Designing a minibinder for a self-protective colicin-like immunity protein

A loop phenylalanine, set beside a helical surface of hydrophobic residues, histidines and glutamates, marks this site on the self-protective colicin-like immunity protein from Burkholderiaceae. All structures and binding effects described here are computed, and none comes from experiment.

Target sequence: MKDSEIDYVLVKEKLLSVLDRYKDVLDGETLDSVEHFIAHDEYEMAYEGLFIELMKIHFNPSDIDMNVYLKIGEILNLDKESIFDSEFWVHLTEYVKGVYNV

Starting binder sequence: MREKLLAIVNNPNSTLEELAEILKEIDANPDKPVPLTYLEKRRLAMKAIDLYDEYVAKHGEKTEEAQELLAIGRRVVMRAKQ

In silico complex, binder last:
């Protein structure tokens, strides 16, 4: 029975991948906080903080597989209950939809 | 209450006990959430985790009281309005 371990390994790998991809454009406090949350298994806070900041810098969601990241956010229950921004999931999904609505 | 909380969060020398005292008071009044911005919430979460780690390192064990404090901190952050 490895479902929870598999989910956290995948979540961690995907969050670190995005963090590494954008490390040169995200500010140092953001990088430090996201890394700190990941190191302490606070994946909800890491995810939300990371994508809030990515939206602020206007990242192109087509550069990464947002279908995977949206599934991860749902696994973390962030579609129902966010940590920092009560409208987080609405902001993220509208942001991604804006790219798909030409 | 907001200024007192932020003073504790921004003070590098604050203790887990100081943070716990104010978080418990805020949590006891769920109808009066303390307003915090996103960045203030993020910094509070960082501080709580840091102080929890310092406590565990000093005492050599995770206590139910320290874990309850992290749960209280999460509720305070989630209830806060910007």
């Amino acid at each position: 029975m490895k479902d929870s371990e598999i989910d956290y390994v995948l979540v961690k790998e995907k969050l670190l991948s995005v963090l590494d991809r954008y490390k040169d454009v995200l500010d140092g406090e953001t990088l430090d906080s996201v890394e700190h949350f990941i190191a302490h298994d606070e994946y909800e806070m890491a995810y939300e903080g990371l994508f809030i900041e990515l939206m602020k810098i206007h990242f192109n969601p087509s550069d990464i597989d947002m279908n995977v990241y949206l599934k991860i956010g749902e696994i973390l229950n962030l579609d129902k209950e966010s940590i920092f921004d009560s409208e987080f999931w609405v902001h993220l999904t509208e942001y991604v939809k804006g790219v798909y609505n030409v | 209450m907001r200024e007192k909380l932020l003073a504790i969060v921004n003070n590098p020398n604050s203790t887990l006990e100081e943070l716990a005292e104010i978080l418990k008071e805020i949590d006891a009044n769920p109808d009066k959430p303390v307003p915090l911005t996103y960045l203030e919430k993020r910094r509070l979460a960082m501080k709580a985790i840091d102080l929890y780690d310092e406590y565990v390192a000093k005492h050599g064990e995770k206590t139910e009281e320290a874990q309850e404090l992290l749960a209280i901190g999460r509720r305070v952050v989630m209830r806060a309005k910007q």

The 82-residue binder faces the site with its third helix, which includes positions 38 to 55, and its fourth, which includes positions 73 to 78. Each step makes replacements in the parent sequence, meaning the best binder so far, and is compared with it. Replacements carry forward only where stated.

Step 1. Binder Leu39 only grazes target Glu29. What does Leu39Met do?

Result: Predicted affinity is about the same. Methionine merely brushes target Glu29 and Glu53, suggesting a peripheral position.

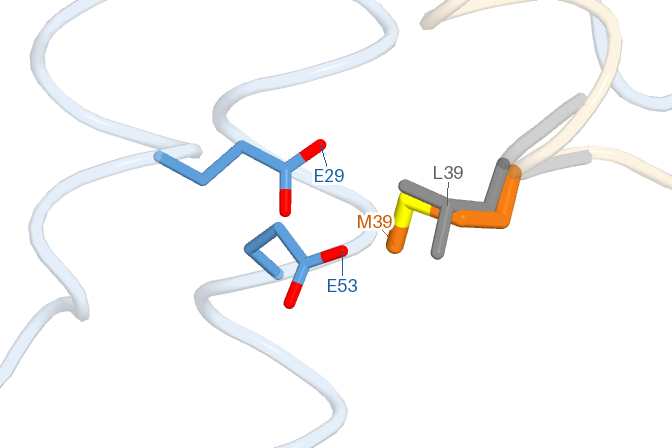
Leu39Met, with the old side chain gray, the new one orange, and target Glu29 and Glu53 blue. Each close-up shows one of several predicted models, with close polar atoms joined by dashes; the text counts only contacts that most of the models share.

Step 2. Binder Arg42 forms a salt bridge with target Glu53, hydrogen-bonds to Thr30 and lies against Ser33, Phe37 and Phe84. Binder Ala45 touches target Phe37 and Met45. How do Arg42Leu and Ala45Gln fare?

Result: Predicted affinity decreases sharply. Leucine keeps only Ser33 and Phe37, while glutamine retains alanine's partners. Lost polar bonds, an amide in hydrophobic surroundings, or both may be responsible.

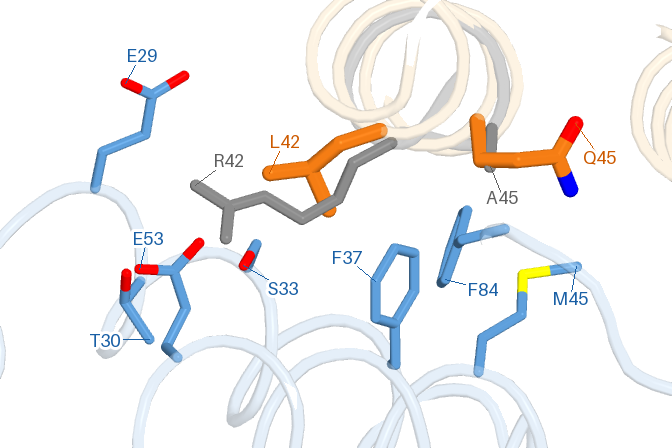
Arg42Leu and Ala45Gln with target Thr30, Phe37, Met45 and Glu53.

Step 3. Binder Ile49 rests on target Phe37 and His40. What follows from Ile49Tyr?

Result: Predicted affinity increases, and this becomes the parent sequence. Tyrosine touches target His40 and hydrogen-bonds to Glu42. Binder Tyr52 also reaches His40, though binder Met46 leaves Phe37. A better fit around His40 may explain the gain.

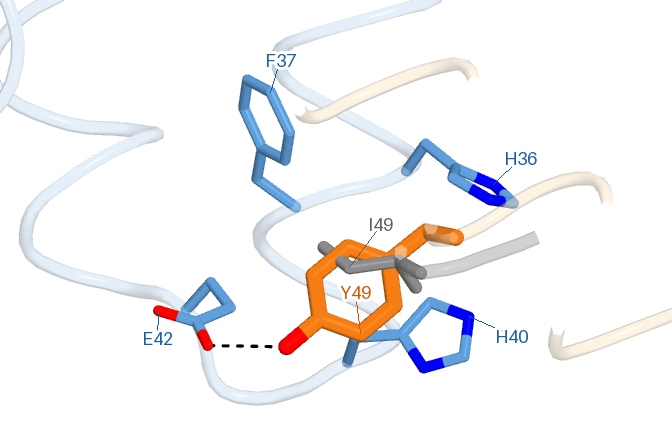
Ile49Tyr with target Phe37, His40 and Glu42.

Step 4. Binder Met46 touches target Asp32, Ser33 and His36, while binder Tyr49 meets target His40 and Glu42. What comes of Met46Ala with Tyr49Leu?

Result: By the model, binding is about as likely. Alanine touches target Phe37, and leucine covers His36, Phe37 and His40. This packing may offset the lost contacts.

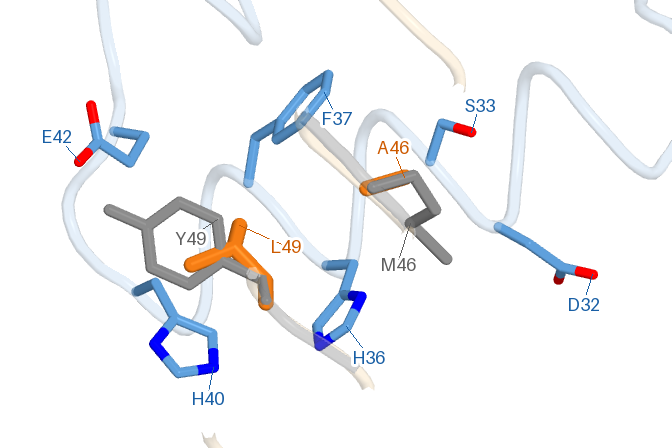
Met46Ala and Tyr49Leu with target His36, Phe37 and His40.

Step 5. Binder Leu39 skims target Glu29, and binder Ala45 sits on target Phe37 and Met45. What do Leu39Glu and Ala45His do?

Result: The design is much less likely to bind, by the model. Glutamate pairs with target Lys56 and histidine adds Phe84, but binder Arg42 loses packing against Thr30 and Phe84. The histidine ring may crowd it, although neither replacement is tested alone.

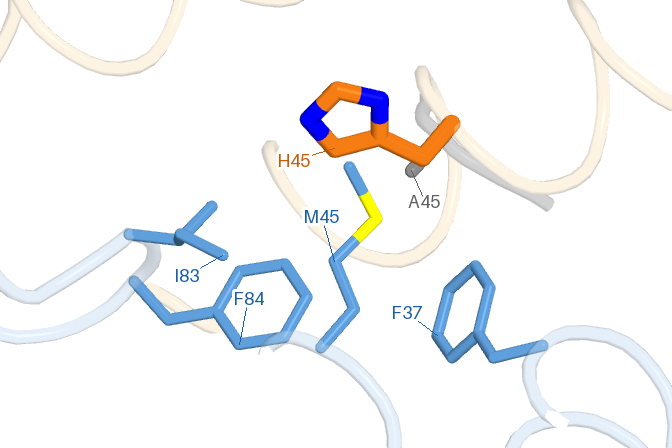
Ala45His with target Phe37, Met45 and Phe84.

Step 6. Binder Lys41 lies against target Phe84 and hydrogen-bonds to its backbone, while binder Tyr49 engages target His40 and Glu42. How do Lys41Trp and Tyr49Ser compare?

Result: Predicted affinity decreases greatly. Tryptophan hardly reaches Phe84, serine bonds to target His36 instead, and binder Tyr52 leaves His40. The missing backbone bond and thinner packing could both contribute.

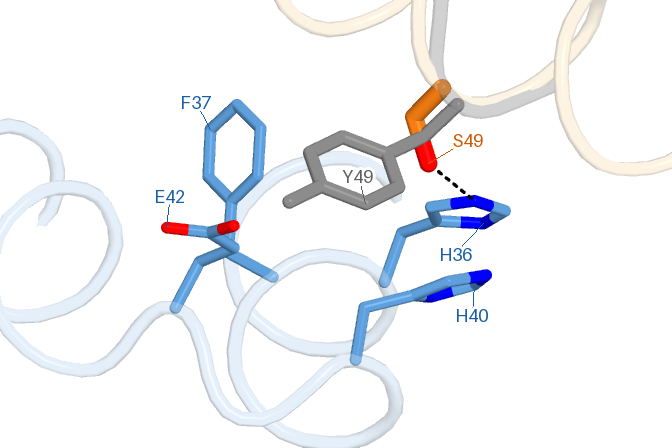
Tyr49Ser with target His36, His40 and Glu42.

Step 7. Binder Tyr49 contacts target His40 and Glu42, and binder Asp53 hydrogen-bonds to target His36 and His40. What about Tyr49Arg with Asp53Glu?

Result: Predicted affinity holds roughly steady. Arginine touches both histidines and forms a salt bridge with Glu42, while the new glutamate keeps the His40 bond. One polar network apparently substitutes for another.

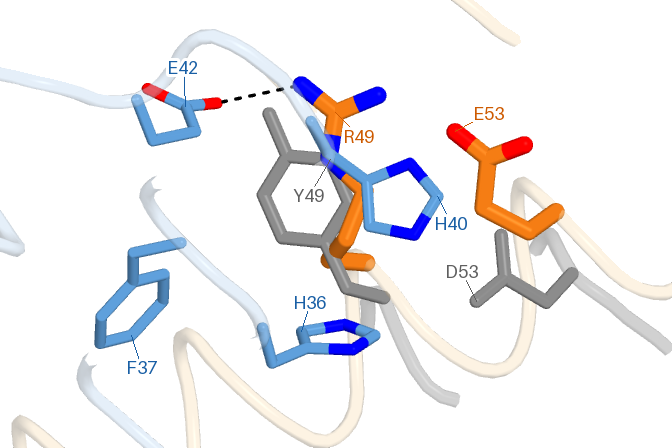
Tyr49Arg and Asp53Glu with target His36, His40 and Glu42.

Step 8. In the parent sequence, binder Arg42 pairs with target Glu29 and Glu53 and contacts Thr30, Ser33, Phe37 and Phe84. What does Arg42Asn do?

Result: Binding is less likely, by the model. Asparagine keeps only Phe37, probably because it lacks the length and charge to engage the glutamates.

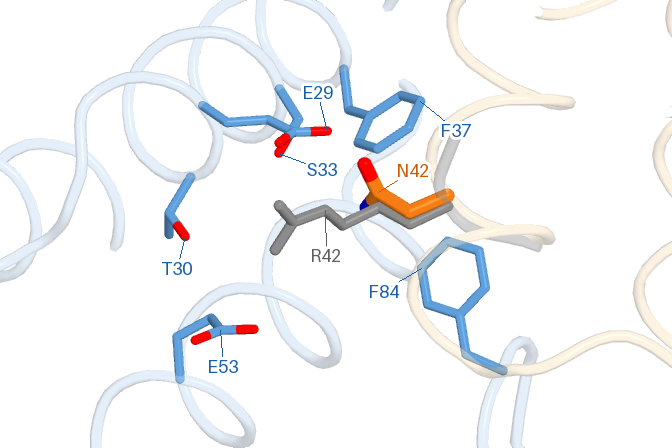
Arg42Asn with target Glu29, Thr30, Phe37 and Glu53.

Step 9. Binder Tyr38 touches target Ile52 and Phe84 and hydrogen-bonds to Glu53, while binder Arg42 bridges Glu29 and Glu53. What happens with Tyr38Phe and Arg42Ala?

Result: There is a large decrease in predicted affinity. Phenylalanine preserves the packing and adds target Gly49, but has no hydroxyl to bond, and alanine makes only faint contact. Leaving Glu53 without either polar partner is a plausible cause.

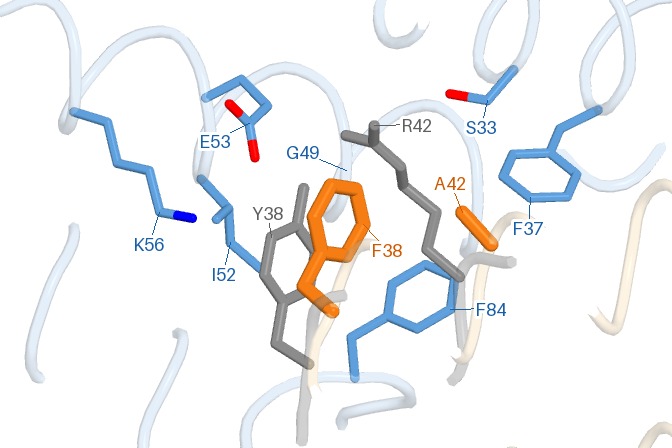
Tyr38Phe and Arg42Ala with target Phe37, Ile52, Glu53 and Phe84.

Step 10. Binder Tyr38 spans target Ile52, Glu53 and Phe84, and binder Tyr52 leans on target His40. How do Tyr38Thr and Tyr52His fare?

Result: Predicted affinity decreases. Threonine bonds to the Phe84 backbone but gives up Ile52 and Glu53, and histidine scarcely meets His40. Either smaller side chain may cover too little surface.

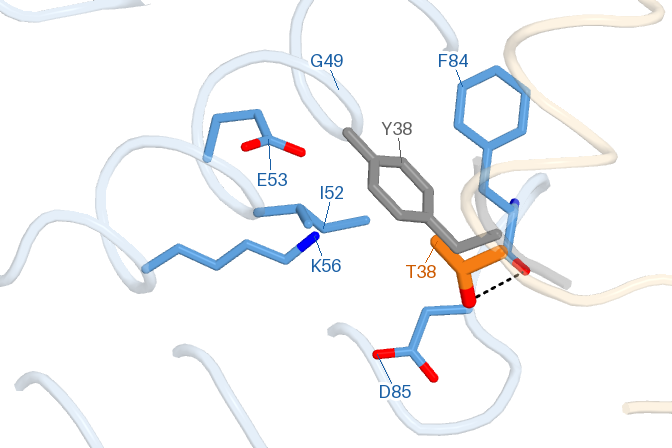
Tyr38Thr with target Ile52, Glu53 and Phe84.

Step 11. Binder Tyr49 meets target His40 and Glu42, whereas Lys81, in the binder's terminal loop, has no lasting contact. What do Tyr49Leu and Lys81Pro do?

Result: The design is more likely to bind, by the model, and both replacements enter the parent sequence. Leucine nestles against target His36, Phe37 and His40, while proline has no stable partner. Hydrophobic packing or a stiffer loop could help, but their effects are not separated.

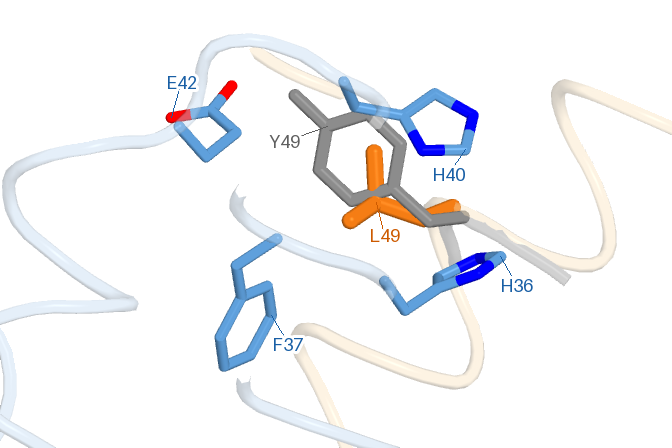
Tyr49Leu with target His36, Phe37, His40 and Glu42.

Step 12. Binder Lys41 bonds to the target Phe84 backbone, and binder Ala45 touches target Phe37 and Met45. What follows from Lys41Phe and Ala45Tyr?

Result: Binding becomes far less likely, by the model. Phenylalanine touches Phe84 without the bond. Tyrosine adds a hydrogen bond to target Glu42, but binder Val77 loses target Ile83. The lost bond or aromatic crowding may be to blame.

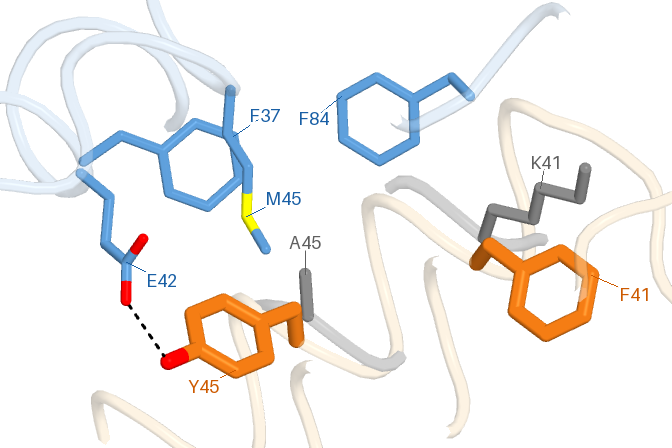
Lys41Phe and Ala45Tyr with target Phe37, Glu42, Met45 and Phe84.

Step 13. Binder Lys41 holds the target Phe84 backbone, while binder Val77 lies against target Ile83 and Phe84. How do Lys41Arg and Val77Ala compare?

Result: Predicted affinity decreases. Arginine keeps the charge and packing but not the hydrogen bond, and alanine only grazes Ile83. Both may loosen the hold on the target loop.

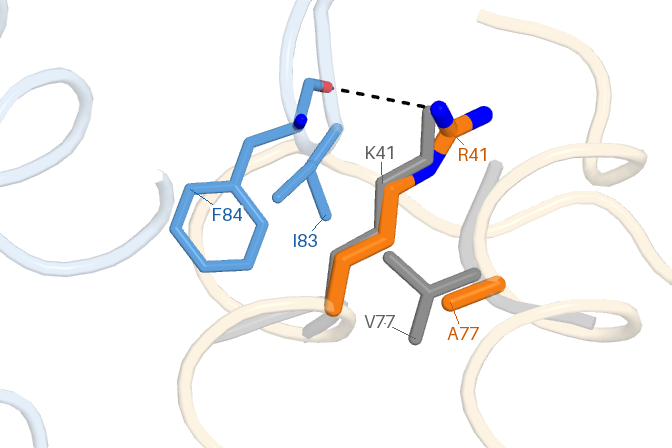
Lys41Arg and Val77Ala with target Ile83 and Phe84.

Step 14. Binder Met46 now covers target Ser33, His36 and Phe37, and binder Val77 meets target Ile83 and Phe84. What about Met46Tyr with Val77Lys?

Result: By the model, this design is less likely to bind. Tyrosine misses Phe37, lysine finds no lasting partner, and binder Met78 loses Ile83. Reduced hydrophobic contact is a likely reason.

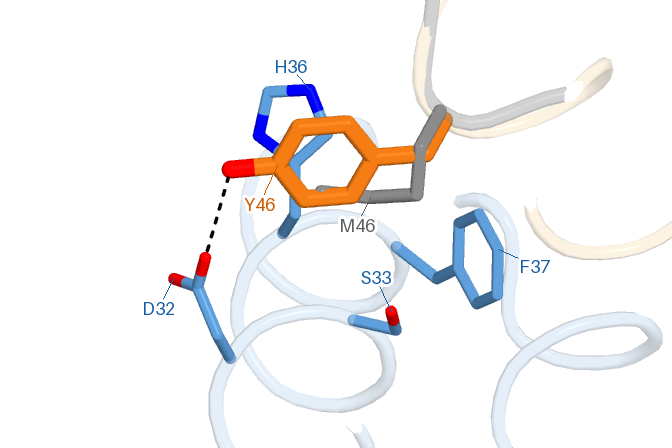
Met46Tyr with target Ser33, His36 and Phe37.

Step 15. Binder Gly73 has no consistent contact with the target. What does Gly73Met do?

Result: Predicted affinity is essentially unchanged. The new side chain reaches target Met45, but extra packing here seems to add little.

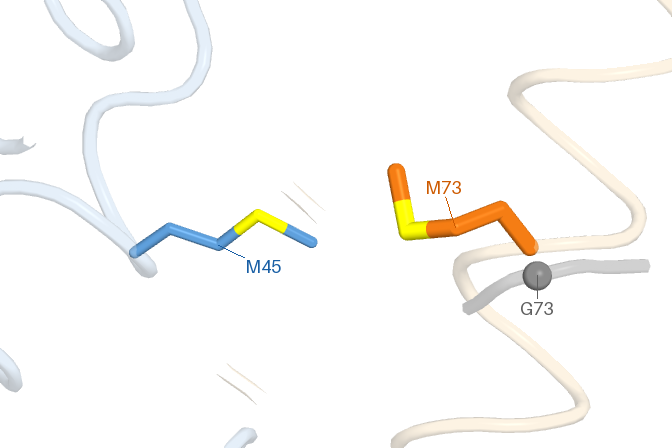
Gly73Met with target Met45.

Step 16. Binder Ala45 sits against target Phe37 and Met45, and binder Asp53 hydrogen-bonds to target His40. What comes of Ala45Pro with Asp53Ala?

Result: The pair decreases predicted affinity. Proline keeps the packing, but the His40 bond disappears, as do the salt bridges from binder Arg42 to target Glu29 and binder Arg74 to target Glu42. Proline may distort the helix, and the missing His40 bond may also matter.

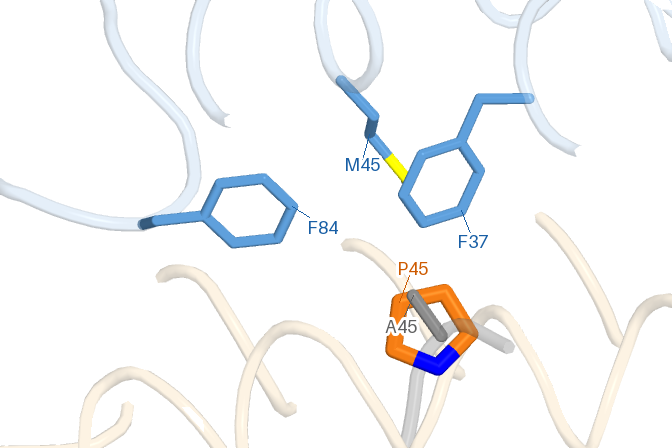
Ala45Pro with target Phe37, Met45 and Phe84.

Step 17. Binder Ala45 offers a methyl group to target Phe37 and Met45. How does Ala45Leu fare?

Result: Binding is about equally likely, by the model. Leucine keeps both partners and adds target Phe84, suggesting room for a larger aliphatic side chain but no need for one.

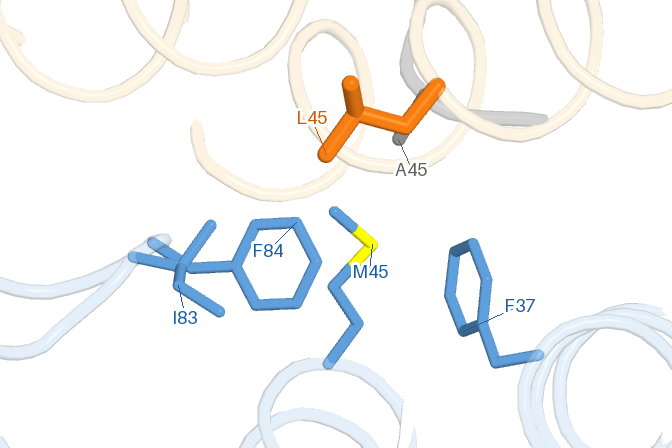
Ala45Leu with target Phe37, Met45 and Phe84.

Step 18. Binder Tyr38 hydrogen-bonds to target Glu53, and binder Arg42 engages target Glu29, Thr30 and Glu53. What do Tyr38Met and Arg42Tyr do?

Result: Predicted affinity decreases steeply. Methionine touches target Ile52, Phe84 and Asp85, while tyrosine bonds to Ser33 and meets Phe37 and Phe84. These contacts apparently cannot replace the bonds to the glutamates.

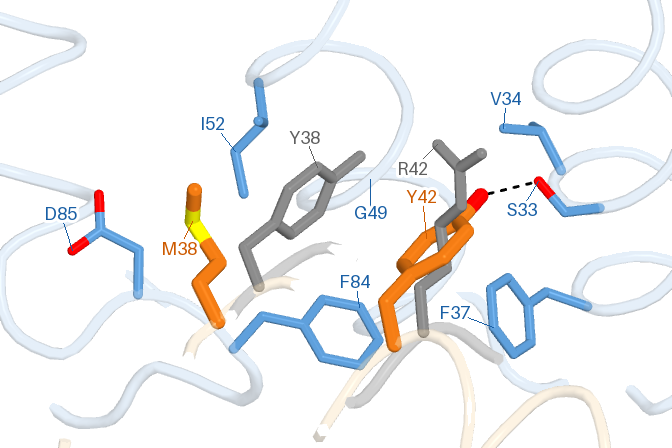
Tyr38Met and Arg42Tyr with target Ser33, Phe37, Ile52 and Phe84.

Step 19. Binder Tyr55 has no lasting target contact, and the binder's terminal Gln82 hydrogen-bonds to the target Phe84 backbone. What happens with Tyr55Glu and Gln82Asn?

Result: Predicted affinity increases, and both replacements are kept. Asparagine bonds to the backbone of target Phe84 and Ser86, while glutamate finds no regular partner. The added bond may secure the binder's tail, though an indirect effect of position 55 is also possible.

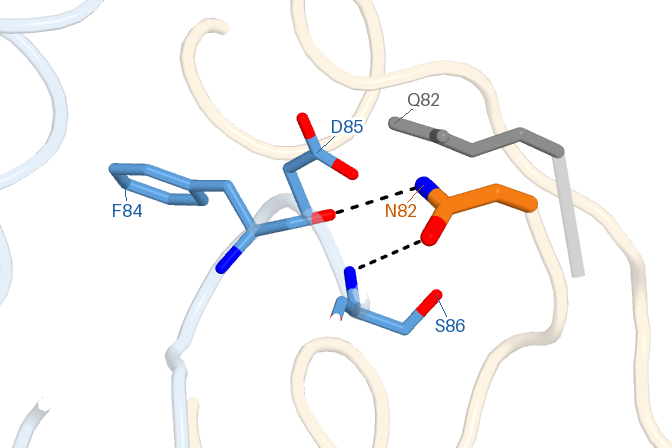
Gln82Asn with target Phe84, Asp85 and Ser86.

The best design overall comes from step 19. It carries Ile49Leu, Tyr55Glu, Lys81Pro and Gln82Asn, has a confidently predicted interface, and is far more likely to bind than the starting binder, by the model.

Final sequence: MREKLLAIVNNPNSTLEELAEILKEIDANPDKPVPLTYLEKRRLAMKALDLYDEEVAKHGEKTEEAQELLAIGRRVVMRAPN

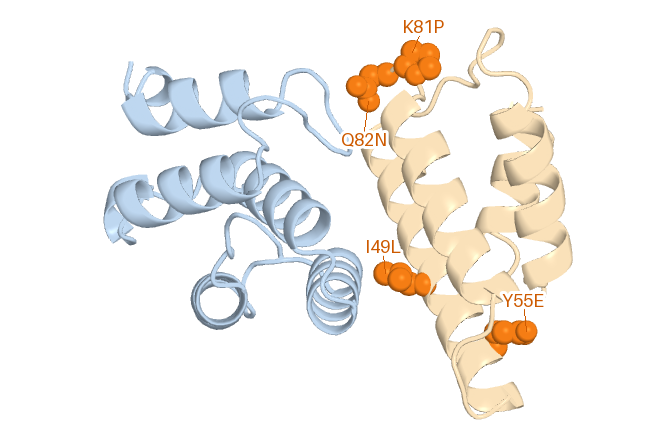
The final complex, with the target pale blue, the binder pale orange and side chains that differ from the start as orange spheres.

The predictions favor a long, positive arginine at binder position 42, which reaches target Glu29 and Glu53 while lying against Phe37 and Phe84. They also favor binder Tyr38 for its bond to Glu53, binder Lys41 for the Phe84 backbone, and hydrophobic binder Val77 beside target Ile83, though this evidence comes from paired replacements. Binder Arg43, Arg74 and Met78 add salt bridges and packing but are never varied.

Near the target histidines, the model prefers tyrosine or leucine at binder position 49, supported by Tyr52 and an acidic residue at 53. Binder position 45 suits alanine or leucine. The binder's Pro81 and Asn82, along with Glu55, belong to favored pairs without proven individual roles. The predictions argue against combinations that put polar, aromatic or proline residues at 45, shrink or charge 77, or remove the polar bonds made by 38, 41 and 42.